# Side-chain replacements in a nanobody against cbb3-type cytochrome c oxidase subunit III

The target is subunit III of the cbb3-type cytochrome c oxidase from Sphingomonas sp. YR710.

Target sequence: MKNKQSPSPSGFHPSREPTHLTPTIMSRKTGWSVPYCSMMLTGARKVPLERAIIIYETTGAKMGPLKDATDAEIAALCHYAHGHSG

Starting nanobody, numbered sequentially along the chain: QVQLQESGGGLVQPGGSLTLSCAASGYLDNVILMGWFRQAPGKENEGVAAIPIISGGTTYADSVKGRFTISRDNAKDTVYLRMNSLKPEDTAIYYCASADYDEDYDKLTFYWGQGTQVTVSS

A model of the two together, with the target as the first chain:
């Protein structure tokens, strides 16, 4: 059995794209069905802004309209997704 | 394509008050939210307050709740940040920002003002 030593902690390299996010991982973190998550990851289903915000909050991945947004910008939007309708 | 102009910054004593203004111009049809961010010396940019354009729910950083109020003029494309009970730790450059979301192209763009300095010092 090989001894696993990694000098690079994974927490220092935040994902900027959903390339490491699988449908199963996304389903587990969001509570949405695996097929639904798969369709968003493959591009078969559009990722609306409100869903993109939830994906960011639960997984850290920036998808859809959030691909190029900074963490500070997304934080301002989080209340938008969670029912700041008057 | 959105232009933002802040005003109202200045020097104020602890416990004092200021009101910042941010006038928006340009193509505003896709603006969904306006807000205030600040950057203190040696610190990262942080969100302070935000107001959605369509739904009226406001957002505040925990450090400013109860002291700061964001509002929007119903007839104008202007948002305000009323800051009361100011503390030295509120010293920062305050930036107005708007979020523009074009659903047709699934494109989110933030526009930023040039910033206005607020200094809280005895």
């Amino acid at each position: 059995m090989k001894n696993k030593q990694s000098p690079s902690p994974s927490g220092f390299h935040p994902s900027r794209e959903p390339t490491h996010l699988t449908p199963t991982i996304m389903s587990r973190k969001t509570g949405w069905s695996v097929p639904y998550c798969s369709m968003m990851l493959t591009g078969a289903r559009k990722v609306p802004l409100e869903r993109a915000i939830i994906i960011y909050e639960t997984t850290g991945a920036k998808m859809g309209p959030l691909k190029d947004a900074t963490d500070a910008e997304i934080a301002a939007l989080c209340h938008y997704a969670h029912g700041h309708s008057g | 394509q959105v232009q933002l102009q802040e005003s109202g910054g200045g020097l104020v004593q602890p416990g004092g008050s200021l009101t910042l203004s941010c006038a928006a111009s340009g193509y505003l049809d896709n603006v969904i939210l306006m807000g205030w961010f600040r950057q203190a010396p040696g610190k990262e940019n942080e969100g302070v307050a935000a107001i959605p354009i369509i739904s009226g729910g406001t957002t505040y950083a925990d450090s400013v709740k109860g002291r700061f109020t964001i509002s929007r003029d119903n007839a104008k494309d202007t948002v305000y940040l009323r800051m009361n009970s100011l503390k030295p730790e509120d010293t920062a450059i305050y930036y107005c920002a708007s979020a523009d979301y074009d659903e047709d192209y699934d494109k989110l763009t933030f526009y930023w003002g040039q910033g206005t300095q607020v200094t809280v010092s005895s």

All structures, and every gain or loss in binding, are computed rather than measured.

## L33A/E103Y

Once the L33A/E103Y variant is considered, binding is expected to decrease relative to the starting design, which serves as the baseline until a variant improves on it. Binder Leu33, in CDR1, grazes target Ala76 and Leu77, while Glu103 in CDR3 has no stable partner. The variant cannot be placed reliably on the target. Alanine may remove useful hydrophobic bulk, but the two replacements cannot be judged separately.

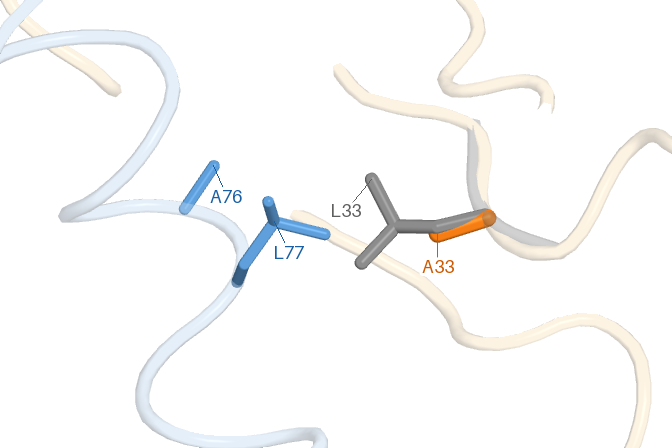
L33A overlaid on the baseline pose near target Ala76 and Leu77, with the old side chain gray, the new one orange and target residues blue. Dashes in these pictures mark polar contacts in a single prediction; the text counts only contacts that most of the models share.

## Y101H/L108M

The Y101H/L108M variant is predicted to show weaker binding than the baseline. In the binder's CDR3, Tyr101 rests against target Leu49 and Pro65, and Leu108 against target Pro65 and Leu77. With both replaced, no dependable binding mode emerges. A smaller, more polar ring or a more flexible chain could each fit this nonpolar patch less well.

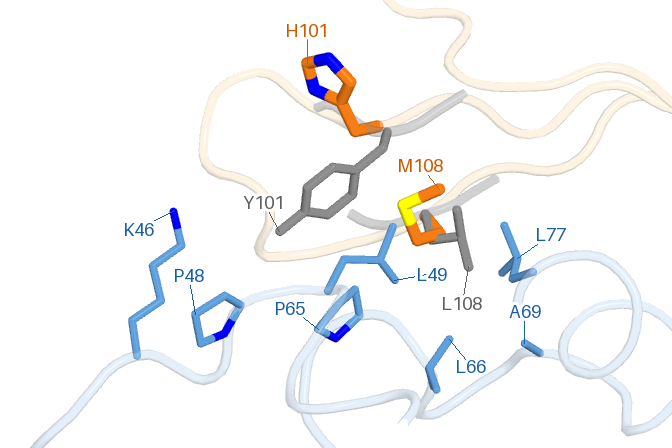
Y101H/L108M overlaid on the baseline pose, with target residues including Leu49, Pro65 and Leu77.

## G56T

Variant G56T, assessed against the target, gives essentially no change in predicted affinity and is not kept. Binder Gly56, in CDR2, makes no lasting contact, whereas threonine brushes target His79. The binder repositions so that its Pro52 and the backbone of its Gly57 also engage that histidine, without evident benefit.

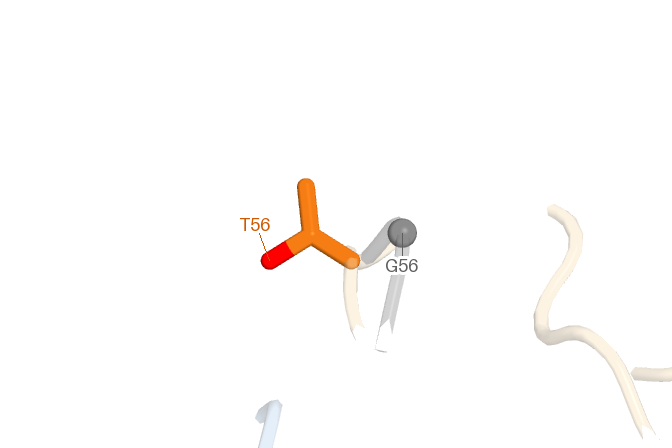
G56T, with the previous binder overlaid on the new pose and no target residue close enough to draw.

## G57L

With G57L, binding is expected to stay about level with the baseline, which is retained. Where the CDR2 glycine had no stable partner, leucine just reaches target Gly83 in a shifted pose. So marginal a contact probably buries little surface.

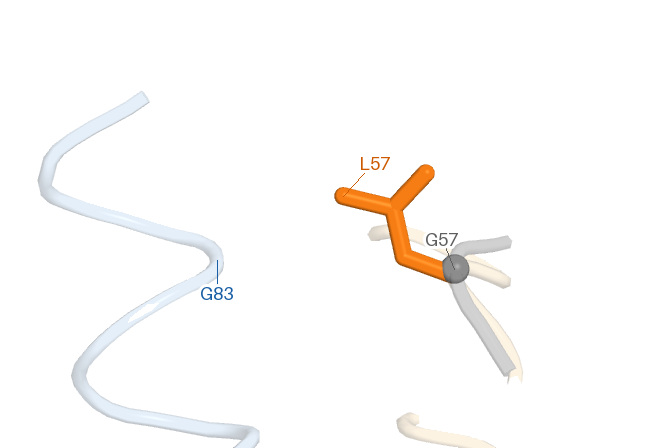
G57L near target Gly83, with the previous binder overlaid on the new pose.

## I32P/D106R

The I32P/D106R variant is predicted to bind more weakly than the baseline. Binder Ile32 in CDR1 lies against target Tyr80, and Asp106 in CDR3 skims target Val47, Gly64 and Pro65. The variant's placement is uncertain. Proline may distort CDR1, or arginine may be repelled by nearby target Lys46.

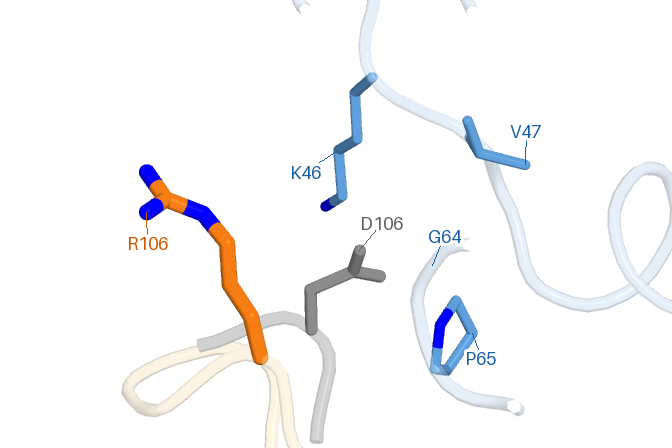
D106R overlaid on the baseline pose near target Lys46, Val47, Gly64 and Pro65.

## G57L/E103W

Variant G57L/E103W leaves computed affinity about unchanged and is set aside. As the pose adjusts, binder Leu57 settles against target Gly83, and binder Trp103 lightly meets target Tyr80. Neither position had a steady contact before, so added bulk at the rim seems insufficient in itself.

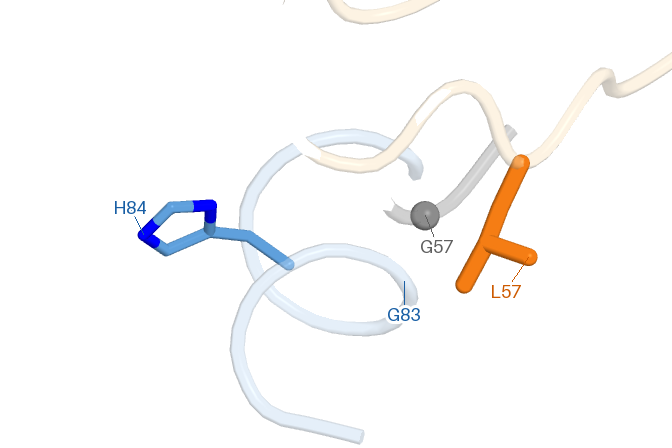
G57L beside target Gly83 and His84.

## Y101I

Once Y101I is introduced, binding is expected to fall below the baseline. Binder Tyr101 covers target Leu49 and Pro65, and with isoleucine no reliable complex is found. This single replacement suggests that hydrophobicity alone is not enough: aromatic rings stack well on proline, and a branched aliphatic chain lacks their flat face and reach.

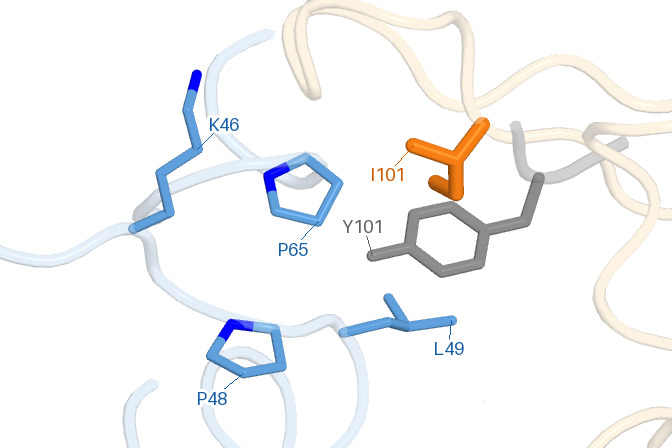
Y101I among target Lys46, Pro48, Leu49 and Pro65.

## L108T

The L108T variant is modelled as a weaker binder than the baseline. Binder Leu108 spans target Pro65 and Leu77, whereas the threonine variant has no well-defined position on the target. Threonine is shorter and brings a hydroxyl into nonpolar surroundings, which plausibly accounts for the loss.

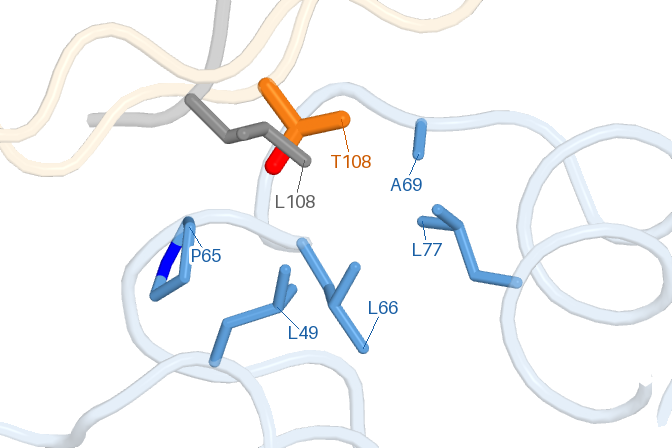
L108T among target Leu49, Pro65, Leu66, Ala69 and Leu77.

## G56R/L108V

For variant G56R/L108V, predicted affinity is about the same, and the baseline stands. In an altered pose, binder Arg56 grazes target His84. Binder Val108 keeps leucine's contacts with target Pro65 and Leu77, adds Leu49 and Leu66, and forms a backbone-to-backbone hydrogen bond with Pro65. Valine resembles threonine in shape, which hints that polarity matters here, although Arg56 could be offsetting a cost.

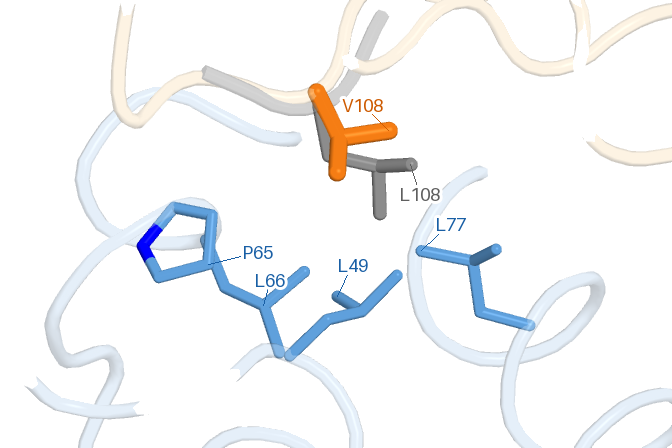
L108V near target Leu49, Pro65, Leu66 and Leu77, with the previous binder overlaid on the new pose.

## G57S/Y101N

With G57S/Y101N, binding is expected to decrease relative to the baseline, and the variant cannot be positioned with confidence. Binder Gly57 has no stable contact to lose, while asparagine removes the ring that covers target Leu49 and Pro65. Y101N is the likelier cause, given the other replacements of binder Tyr101.

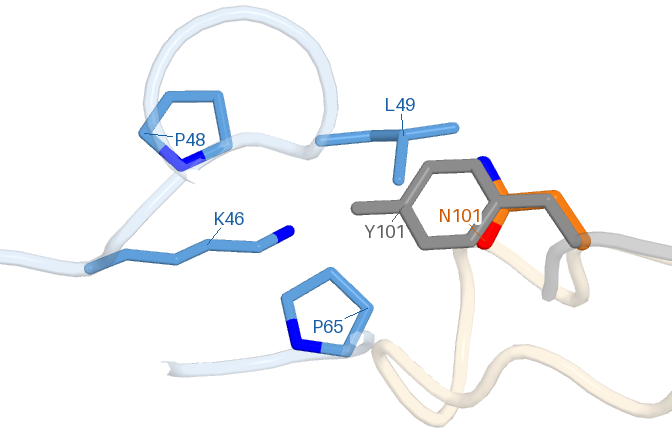
Y101N overlaid on the baseline pose near target Lys46, Pro48, Leu49 and Pro65.

## G57N/F110K

The G57N/F110K variant is predicted to show weaker binding than the baseline. Binder Phe110, in CDR3, leans on Glu73 and Leu77 in a helical part of the target. Lysine could in principle pair with that glutamate, yet no trustworthy pose results. Loss of aromatic packing is a reasonable explanation, though a role for G57N is not excluded.

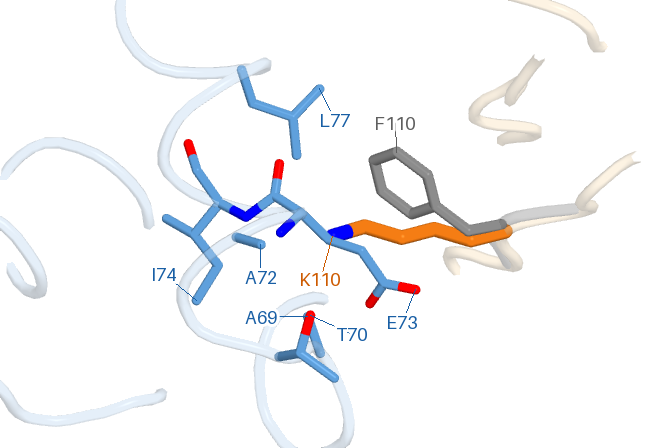
F110K overlaid on the baseline pose, with target residues including Ala72, Glu73 and Leu77.

## P52L/S55D/G57I

Variant P52L/S55D/G57I brings a large gain in predicted affinity and becomes the baseline. All three replacements lie in the binder's CDR2. Pro52 contacted target Tyr80, and Leu52 covers both that residue and target His79. At two previously unengaged positions, Ile57 lies against target His79 and His84, and Asp55 lightly touches His84.

The binder also shifts, bringing its Ile32 onto target Leu77 and its framework Phe37 onto target Glu73. Fuller coverage of the target's rings may seat the whole interface better, but no single replacement can be credited.

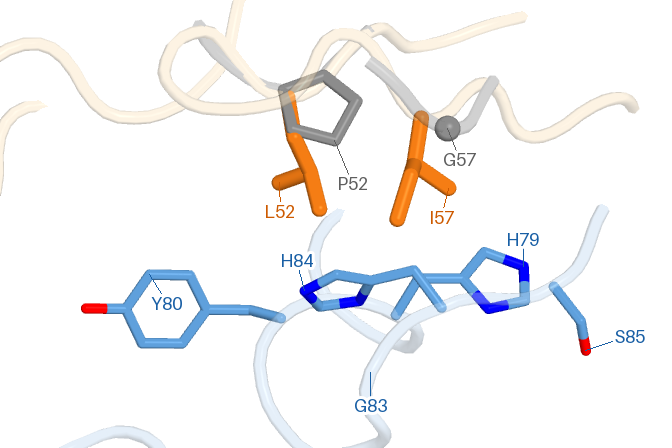
P52L and G57I near target His79, Tyr80 and His84, with the previous binder overlaid on the new pose.

## I57S/D106N

Once I57S/D106N is added, binding is expected to increase over the new baseline, and both replacements are carried forward. Binder Ser57 gives up isoleucine's packing, keeping only a slight contact with target His79. Binder Asp106, which by now forms a salt bridge with target Lys46, becomes an asparagine that rests against target Lys46 and Pro65 and hydrogen-bonds to the backbone of target Val47.

A neutral amide may suit this loop because it costs less to desolvate than a carboxylate, although its effect is not isolated. Bulk at binder position 57 appears dispensable.

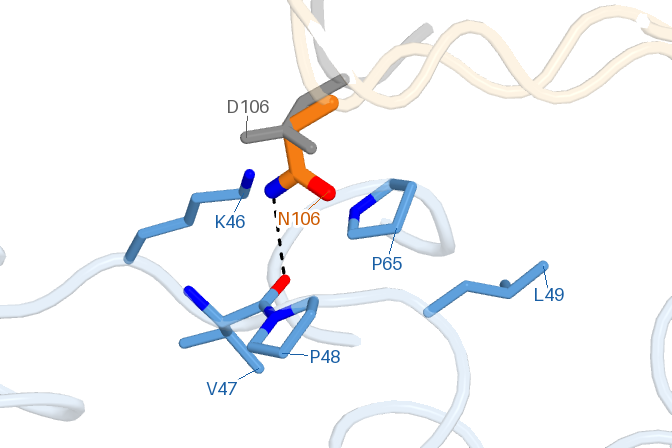
D106N beside target Lys46, Val47, Pro48, Leu49 and Pro65.

## I32L/A99L/L108V

The I32L/A99L/L108V variant is predicted to bind far more weakly than the baseline and is dropped. Beforehand, binder Ile32 meets target Tyr80, Ala99 in CDR3 skims target Leu77, and Leu108 sits among target Leu49, Pro65 and Leu77. Afterwards, no convincing complex forms. Leucine at position 99 may crowd the interface, but the other replacements could also contribute.

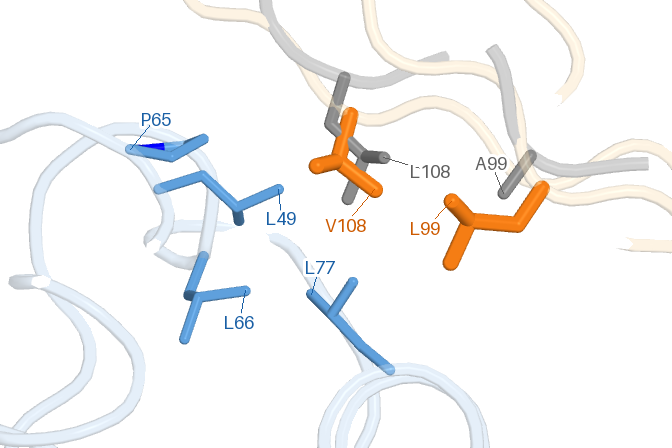
A99L and L108V with target Leu49, Pro65, Leu66 and Leu77.

## I54S/L108V

Variant I54S/L108V shows a loss in computed affinity, so the baseline is unchanged. Binder Ile54, in CDR2, presses on target His84, which serine hardly reaches. Binder Val108 keeps target Leu49 and makes a backbone hydrogen bond with target Pro65, but loses leucine's packing against Pro65 and Leu77. In the framework, Phe37 trades target Glu73 for Ala76, and Trp112 gains a hydrogen bond to Glu73. The new bonds apparently fail to repay the reduced nonpolar contact.

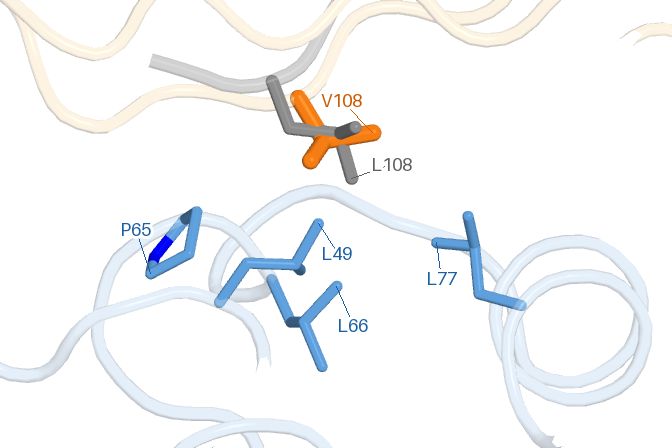
L108V among target Leu49, Pro65, Leu66 and Leu77.

## F110Y

The F110Y variant is predicted to show stronger binding than the baseline and is adopted. Binder Phe110 contacted target Glu73 and Leu77. Tyrosine stays against Glu73 and adds a hydrogen bond to its backbone. Keeping the ring while gaining this bond seems to outweigh the packing lost with target Leu77, and between binder Thr59 and target His79.

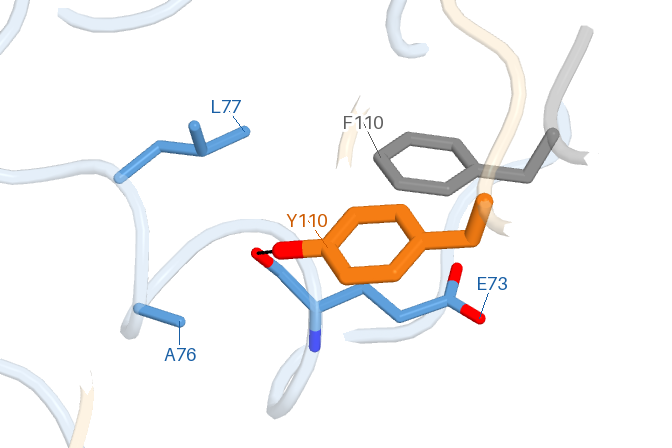
F110Y beside target Glu73, Ala76 and Leu77.

## P52L/S55D/G57S/D106N/F110Y

The best design overall carries these five replacements. It is predicted to bind far better than the starting nanobody, and its interface is modelled with confidence.

Final sequence: QVQLQESGGGLVQPGGSLTLSCAASGYLDNVILMGWFRQAPGKENEGVAAILIIDGSTTYADSVKGRFTISRDNAKDTVYLRMNSLKPEDTAIYYCASADYDEDYNKLTYYWGQGTQVTVSS

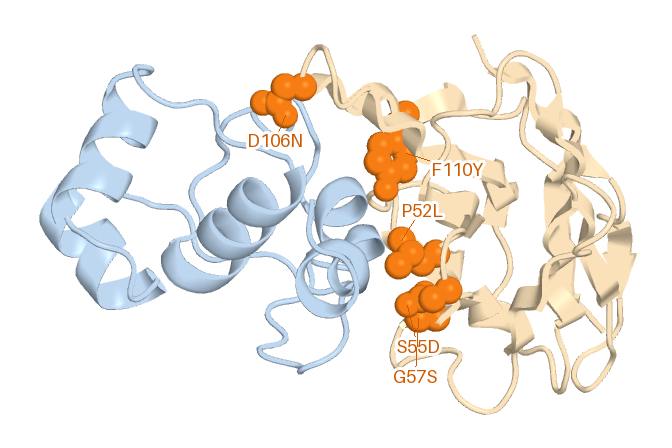
The final complex, with the target pale blue, the binder pale orange and side chains that differ from the start as orange spheres.

The predictions favor a CDR3 that covers the target's nonpolar Leu49, Pro65 and Leu77. Binder position 101 does best with tyrosine, which in the final model also hydrogen-bonds to the backbone of target Leu49. Position 108 suits leucine, with valine tolerated in only one combination. Tyrosine at 110 and, less certainly, asparagine at 106 are favored, and both bond to the target's backbone.

Around target His79 and Tyr80, the favored binder offers aliphatic side chains at 32 and 52, with Leu52 supported only in combination with other CDR2 replacements. Serine suffices at 57, and binder Thr58 and Thr59 hydrogen-bond to target His79. Binder Leu33, Phe37 and Trp112 complete the coverage of the target's helical surface from Ala72 to Leu77.

The predictions argue against giving up tyrosine at binder position 101 or placing a small polar residue at 108. On the weaker evidence of combined replacements, they also disfavor lysine at 110, altering Ile32, trimming Leu33 or Ile54, enlarging Ala99 and introducing arginine at 106. Extra bulk at 56, 57 or 103 shows no predicted benefit in itself.